# Substitutions in a minibinder against a BetR domain protein

The target is the transcription regulator BetR N-terminal domain-containing protein from Faecalibacterium prausnitzii.

Target sequence: MNKARLEYEMSVRGVTRAKLCEVLGISRSAFYRKCNGGSEFTQGEIQKIVDFLNLETPVGIFFDAKVS

Starting binder, 93 residues: QSPVEEFEKLLKGSGVPPSSTGSTNSPGYIKKMGLDLIEKLKELKKVVKKVKKKKISKKKKKKIIKKLKRQIKLLKKFLLNLGKRFIEALKNQ

Modelled complex:
Amino acid sequence: MNKARLEYEMSVRGVTRAKLCEVLGISRSAFYRKCNGGSEFTQGEIQKIVDFLNLETPVGIFFDAKVS
Amino acid sequence: QSPVEEFEKLLKGSGVPPSSTGSTNSPGYIKKMGLDLIEKLKELKKVVKKVKKKKISKKKKKKIIKKLKRQIKLLKKFLLNLGKRFIEALKNQ
């Protein structure tokens, strides 16, 4: 996942990490690990983020594997 | 026919105009997102094939393919749920 893109979308919408953790029903430490690659967001968590932030697409954030 | 292929046919045959505006629960929004994600899924599958042919170490190749296959699995699951949401959105118009 692309942490910088997610943080940007949160910032422009005035959404804090604390608020997003509340929406997802996860701890701050769990959110940190998911953003930094220690674990992955589930399908349901991705859908909640898309809905709460009204994202046009999850592609640049959650399905961001580089072509090599 | 896979569930993703069934969803693609449903979207293309729906007659709903795709839209990047409005609610993420609207049929047009879901159609636009679904079509874009289906194209991303096709791209990721092509990338897996390209990596298999690359002249890189077997260890690096295996690691990259594992990561790509995890993303493909997650994207397929997301698309399946999106298909359910599309059907629900059509019932509510």
């Amino acid at each position: 996942m692309n942490k910088a893109r997610l943080e940007y979308e949160m910032s422009v919408r005035g959404v804090t990490r604390a608020k997003l953790c509340e929406v997802l029903g996860i701890s701050r430490s769990a959110f940190y690990r998911k953003c930094n690659g220690g674990s992955e967001f589930t399908q349901g968590e991705i859908q909640k983020i898309v809905d709460f932030l009204n994202l046009e697409t999850p592609v640049g954030i959650f399905f961001d594997a580089k072509v090599s | 026919q896979s569930p993703v292929e069934e969803f693609e046919k449903l979207l293309k045959g729906s007659g709903v105009p795709p839209s990047s505006t409005g609610s993420t629960n609207s049929p047009g929004y879901i159609k636009k997102m679904g079509l874009d994600l289906i194209e991303k899924l096709k791209e990721l599958k092509k990338v897996v094939k390209k990596v298999k042919k690359k002249k890189i170490s077997k260890k690096k190749k295996k690691k990259i393919i594992k990561k790509l296959k995890r993303q493909i699995k997650l994207l397929k699951k997301f698309l399946l749920n999106l298909g359910k949401r599309f059907i629900e959105a059509l019932k509510n118009q």

The site combines a target helix, bearing Gln43, Ile46, Gln47, Val50 and Asp51, with loops that present Glu40 and the stretch from Asn54 to Ser68. The binder meets it mainly with helices 2 and 3 and the loop preceding helix 2. Below, residues belong to the binder unless marked as the target's.

All structures and binding outcomes here are computed, with no measurements behind them. Each variant is built on, and compared with, the best design so far, called the working design.

## Variant 1

Would adopting S20K, E43K and N81T hurt binding?

Prediction: Yes, binding suffers greatly. On helix 3, Thr81 hydrogen-bonds to target Gln43, where asparagine only packed, and Lys43 settles against target Val67. However, Thr24 and Tyr29 lose hydrogen bonds to target Asp51 and Glu56, which may outweigh those gains.

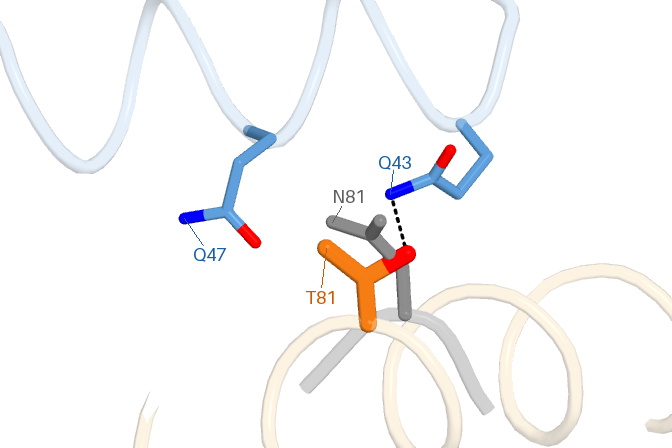
N81T beside target Gln43 and Gln47, with the old side chain gray, the new one orange and target residues blue. In every panel, a dashed line is a polar contact in that particular model; the description keeps to bonds found in a majority of the models.

## Variant 2

Do L37Y and Q71N disrupt association with the target?

Prediction: Yes, severely. Leu37 on helix 2 lies against target Pro58, Val59 and Phe63, while Gln71 on helix 3 bonds to the backbone of target Ala65. The variant cannot be placed reliably, so crowding by tyrosine and the shorter reach of asparagine remain guesses.

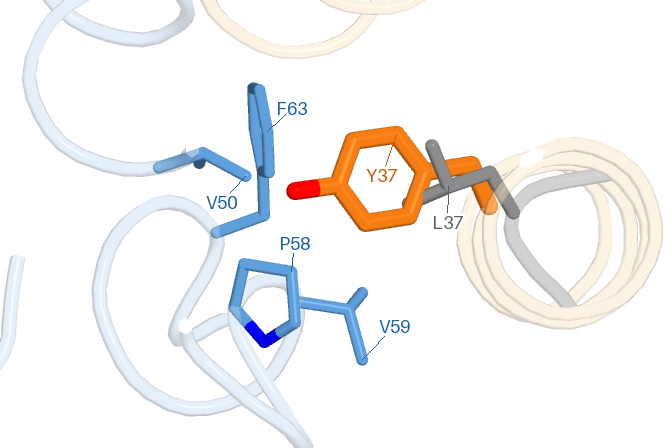
L37Y with target Val50, Pro58, Val59 and Phe63.

## Variant 3

Put plainly, do M33H, L74T and F78W help or harm binding?

Prediction: They harm it greatly. Met33 rests on target Val50 and Pro58, and Leu74 and Phe78 cover target Ile46 and Phe63. Added polarity or bulk may suit this hydrophobic surface poorly, but no dependable model of the complex emerges to show how.

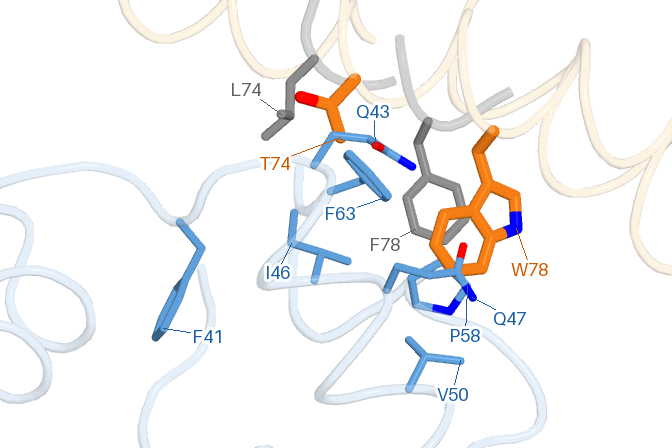
F78W and L74T among target residues including Gln43, Ile46 and Phe63.

## Variant 4

Would binding suffer with L37A and V47A?

Prediction: No, it improves, and this becomes the working design. On helix 2, Ala37 gives up leucine's packing and only grazes target Val59, while Ala47 lets go of target Val67. Tyr29 gains packing against target Val50 and Leu55, and Asp36 against target Val59. Smaller side chains may let the helix settle differently, though neither substitution can be credited alone.

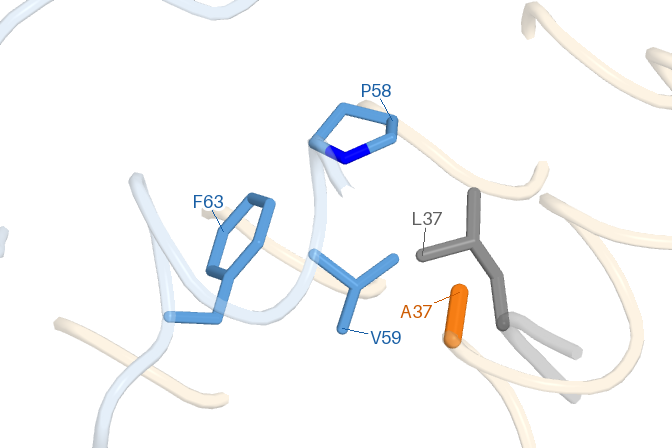
L37A with target Pro58, Val59 and Phe63.

## Variant 5

Is association disrupted by R70K, K77S and N81P?

Prediction: No, it is essentially unaffected, and the working design stays. Lys70 touches target Glu40 without arginine's salt bridge, Ser77 still meets target Gln43, and Pro81 loses asparagine's hydrogen bond to that residue. These helix 3 positions seem tolerant, although new hydrogen bonds elsewhere may compensate.

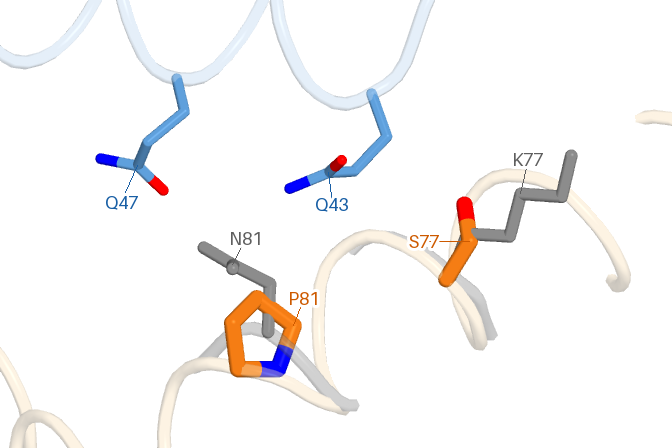
N81P and K77S with target Gln43 and Gln47.

## Variant 6

Do D36E, K40I and F78I help or harm binding?

Prediction: They harm it. Ile40 and Ile78 keep their predecessors' partners, and Glu36 additionally reaches target Thr57, so the contacts do not explain the loss. Isoleucine may fill the space beside target Ile46 and Phe63 less well than Phe78.

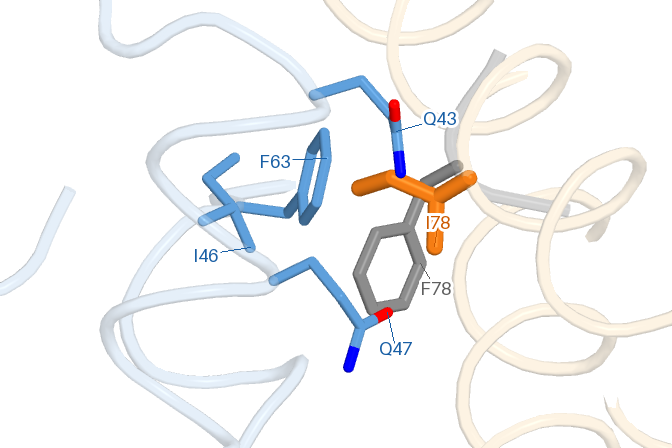
F78I with target Gln43, Ile46, Gln47 and Phe63.

## Variant 7

Would introducing G15N and K40M hurt binding?

Prediction: Yes, binding suffers. Met40 on helix 2 keeps lysine's packing against target Val59 and Phe63 and adds target Asp64. Loop position 15 makes no lasting contact either way, yet Gly22 and Thr24 lose hydrogen bonds to target Asn54 and Asp51. Replacing a flexible glycine may reshape the loop.

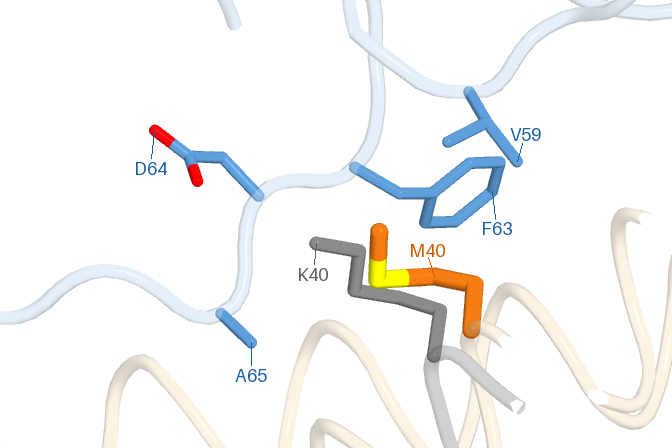
K40M with target Val59, Phe63, Asp64 and Ala65.

## Variant 8

Do S26Q, D36E and K40M disrupt association?

Prediction: No, they promote it, and all three enter the working design. Met40 again adds target Asp64, Glu36 only skims the target, and loop position 26 stays out of contact. Thr24 and Tyr29 gain hydrogen bonds to target Asn54, and Tyr29 another to target Glu56. Since D36E and K40M also appear in losing variants, an indirect effect of Gln26 on the loop is plausible but unproven.

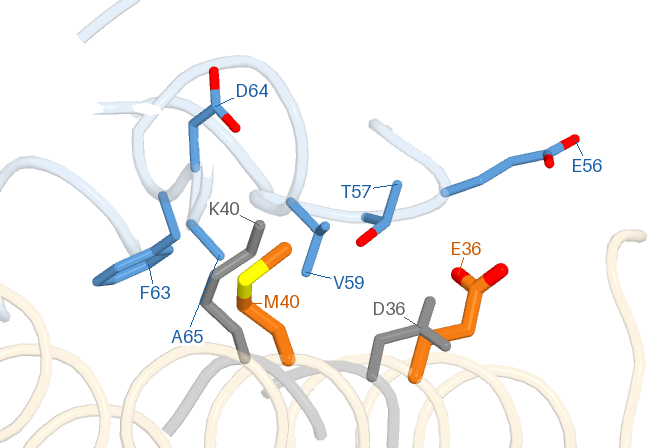
K40M and D36E with target residues including Thr57, Val59, Phe63 and Asp64.

## Variant 9

Are T24S and Y29F a help or a harm to binding?

Prediction: A harm. Ser24 keeps threonine's hydrogen bonds but, lacking its methyl group, loses packing against target Val50, Asp51 and Asn54. Phe29 on helix 2 still packs but has no hydroxyl to bond with the backbone of target Asn54, Leu55 and Glu56. Either loss could be responsible.

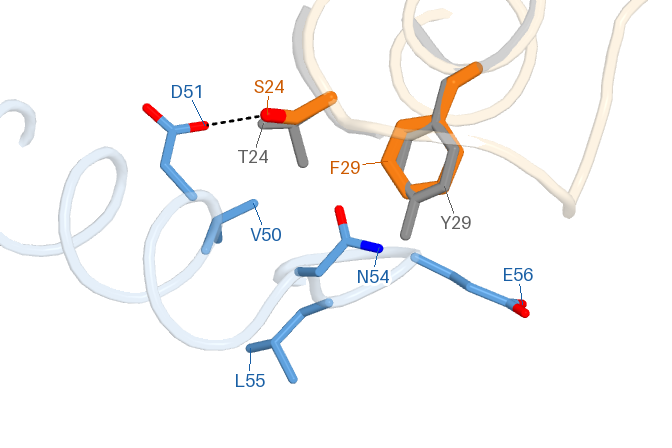
Y29F and T24S with target Val50, Asp51, Asn54, Leu55 and Glu56.

## Variant 10

Would adopting R70N, Q71R and F78W hurt binding?

Prediction: Yes, it weakens. Trp78 touches more of the target than phenylalanine does, and Arg71 adds a bond to the backbone of target Lys66. But Asn70 loses the salt bridge to target Glu40, and Met33 leaves target Val50 and Thr57. The larger ring may gain its contacts at a neighbour's expense.

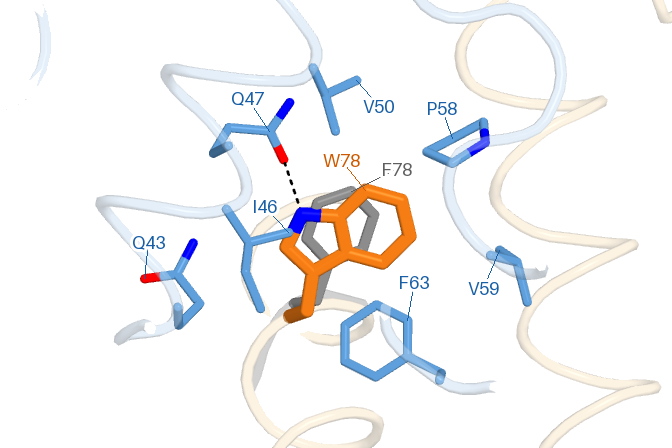
F78W with target residues including Ile46, Gln47, Pro58 and Phe63.

## Variant 11

Do A37V, I64V and L74F disrupt association?

Prediction: Yes, severely. Both valines keep their predecessors' contacts, and Phe74 adds target Thr42 to leucine's partners. Across the site, Tyr29 and Met33 lose contacts, suggesting that extra bulk, perhaps at position 74, shifts the binder.

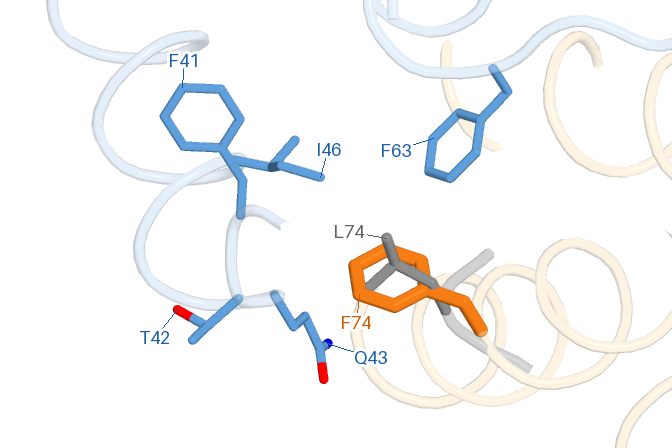
L74F with target Phe41, Thr42, Gln43, Ile46 and Phe63.

## Variant 12

In plain terms, do S20Q and L75F help or harm binding?

Prediction: They harm it greatly. Loop position 20 hardly reaches target Glu56 in either form. Phe75 on helix 3 meets target Phe63 as leucine does, but Met40 loses its contact with that residue, so the new ring may crowd a shared surface.

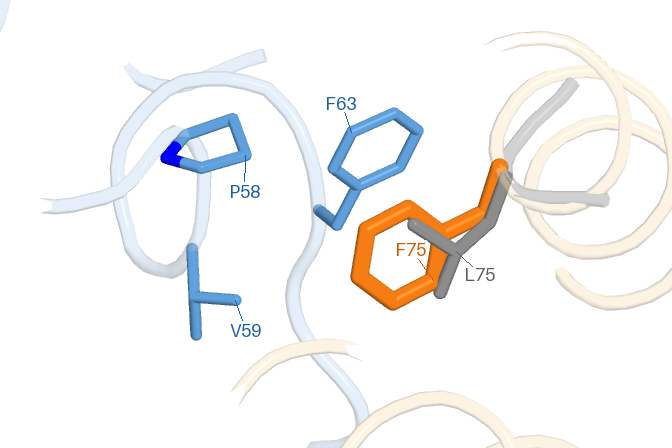
L75F with target Pro58, Val59 and Phe63.

## Variant 13

Would binding suffer with E36Q, R70K and R85S?

Prediction: Yes, it would. Position 36 remains peripheral, and Lys70 drops the salt bridge to target Glu40. Ser85 on helix 3 loses both arginine's salt bridge to target Asp51 and its packing against target Gln47. Because variant 5 tolerates R70K, R85S is the likelier cause.

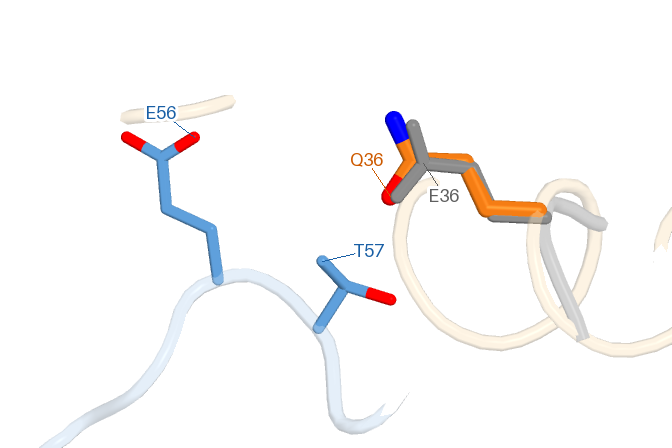
E36Q with target Glu56 and Thr57.

## Variant 14

Is association disrupted by S23A, I64M and Q71M?

Prediction: No, it is about the same, and the working design stays. Ala23 remains marginal and Met64 still meets target Val67. Met71 keeps target Phe63 and trades a hydrogen bond to the backbone of target Asp64 for packing, suggesting that this bond is replaceable.

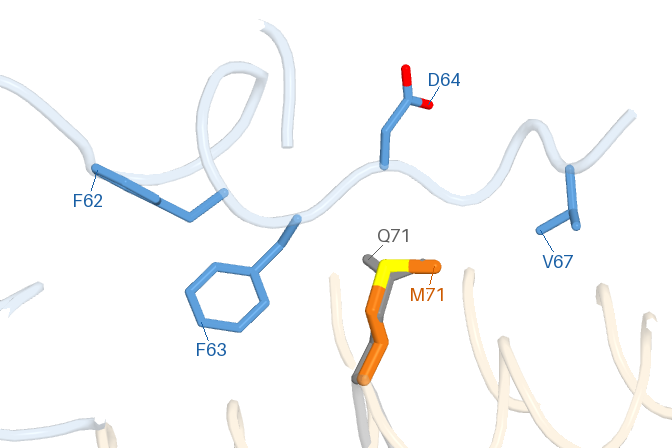
Q71M with target Phe62, Phe63, Asp64 and Val67.

## Variant 15

Do L68I, R70H and L74K help or harm binding?

Prediction: They harm it. Ile68 keeps target Val67, and His70 hydrogen-bonds to target Glu40 in place of the salt bridge. Lys74 retains leucine's partners while adding a salt bridge to target Glu40 and a bond to the backbone of target Phe41. These may not repay the cost of placing a charge beside hydrophobic target Ile46 and Phe63.

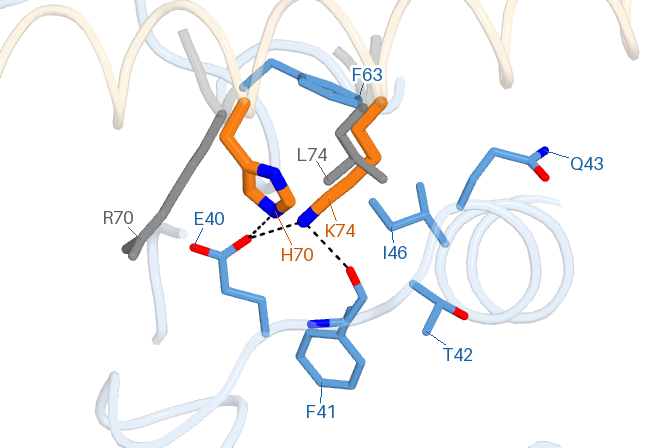
L74K and R70H with target residues including Glu40, Phe41, Ile46 and Phe63.

## Variant 16

Would introducing S20H and I64Y hurt binding?

Prediction: No, they are essentially neutral and are not kept. His20 hydrogen-bonds to target Glu56, which serine only brushes, and Tyr64 on helix 3 extends from target Val67 to target Ser68. Such contacts at the rim, probably exposed to water, may be worth little.

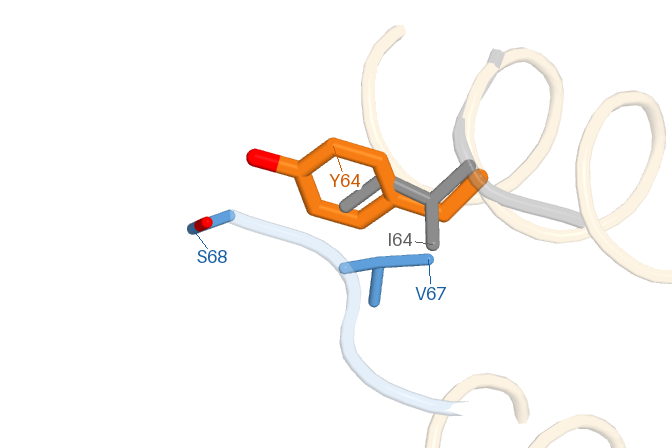
I64Y with target Val67 and Ser68.

## Variant 17

Do G22L, R70H and R85S disrupt association?

Prediction: Yes, severely. Leu22 touches target Glu56 but loses glycine's backbone bond to target Asn54, and Thr24 loses its bonds to target Asp51 and Asn54. Both arginine salt bridges also disappear. The drop exceeds that of variant 13, which shares R85S, suggesting that the loop depends on glycine's backbone freedom.

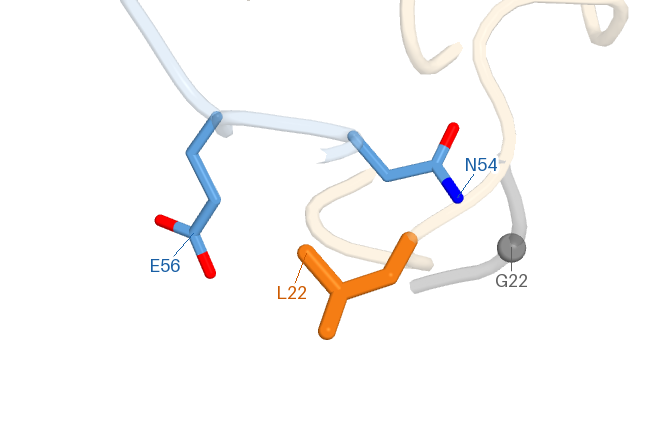
G22L with target Asn54 and Glu56, the old binder laid onto the new pose.

## Variant 18

Put plainly, do K54Q and R70K help or harm binding?

Prediction: Neither, really, so they are not kept. Loop position 54 has no stable contact in either form. Lys70 only grazes target Glu40, again suggesting that arginine's salt bridge there is dispensable.

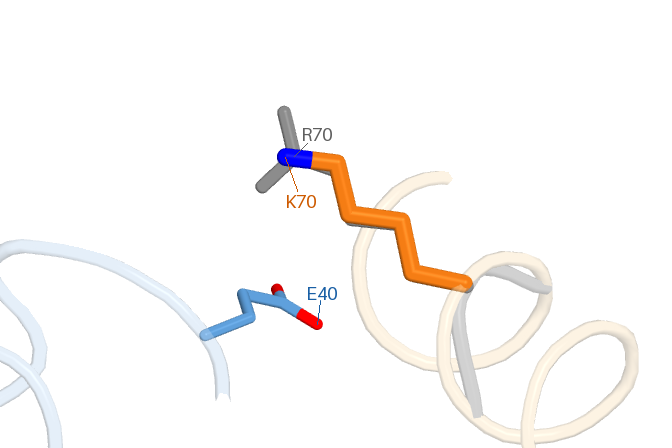
R70K with target Glu40.

## What the target wants from a binder

The best design is variant 8, carrying S26Q, D36E, L37A, K40M and V47A. It is predicted to bind far better than the start, with a confidently modelled interface.

Final sequence: QSPVEEFEKLLKGSGVPPSSTGSTNQPGYIKKMGLEAIEMLKELKKAVKKVKKKKISKKKKKKIIKKLKRQIKLLKKFLLNLGKRFIEALKNQ

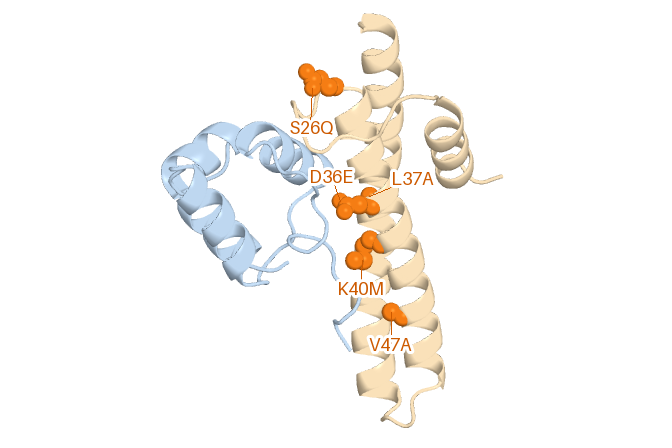
The final complex, with the target pale blue, the binder pale orange and side chains that differ from the start as orange spheres.

The predictions favor a closely fitted hydrophobic centre, with Met33, Met40, Leu74, Leu75 and Phe78 over target Ile46, Val50, Pro58, Val59 and Phe63, and small side chains at 37 and 47. Beside it, they favor Gly22, Thr24 and the Tyr29 hydroxyl for hydrogen bonds to target Asp51 and Asn54 through Glu56, with Arg85 pairing with target Asp51.

Positions 64, 70, 71, 77 and 81 accept some changes, and extra contacts alone do not ensure better predicted binding. Because substitutions come in groups, each rule is an inference, but the predictions favor avoiding aromatic rings at 37, 74 and 75, polar or charged residues at 74, replacements for Phe78 or Arg85, and loss of the loop glycines at 15 and 22.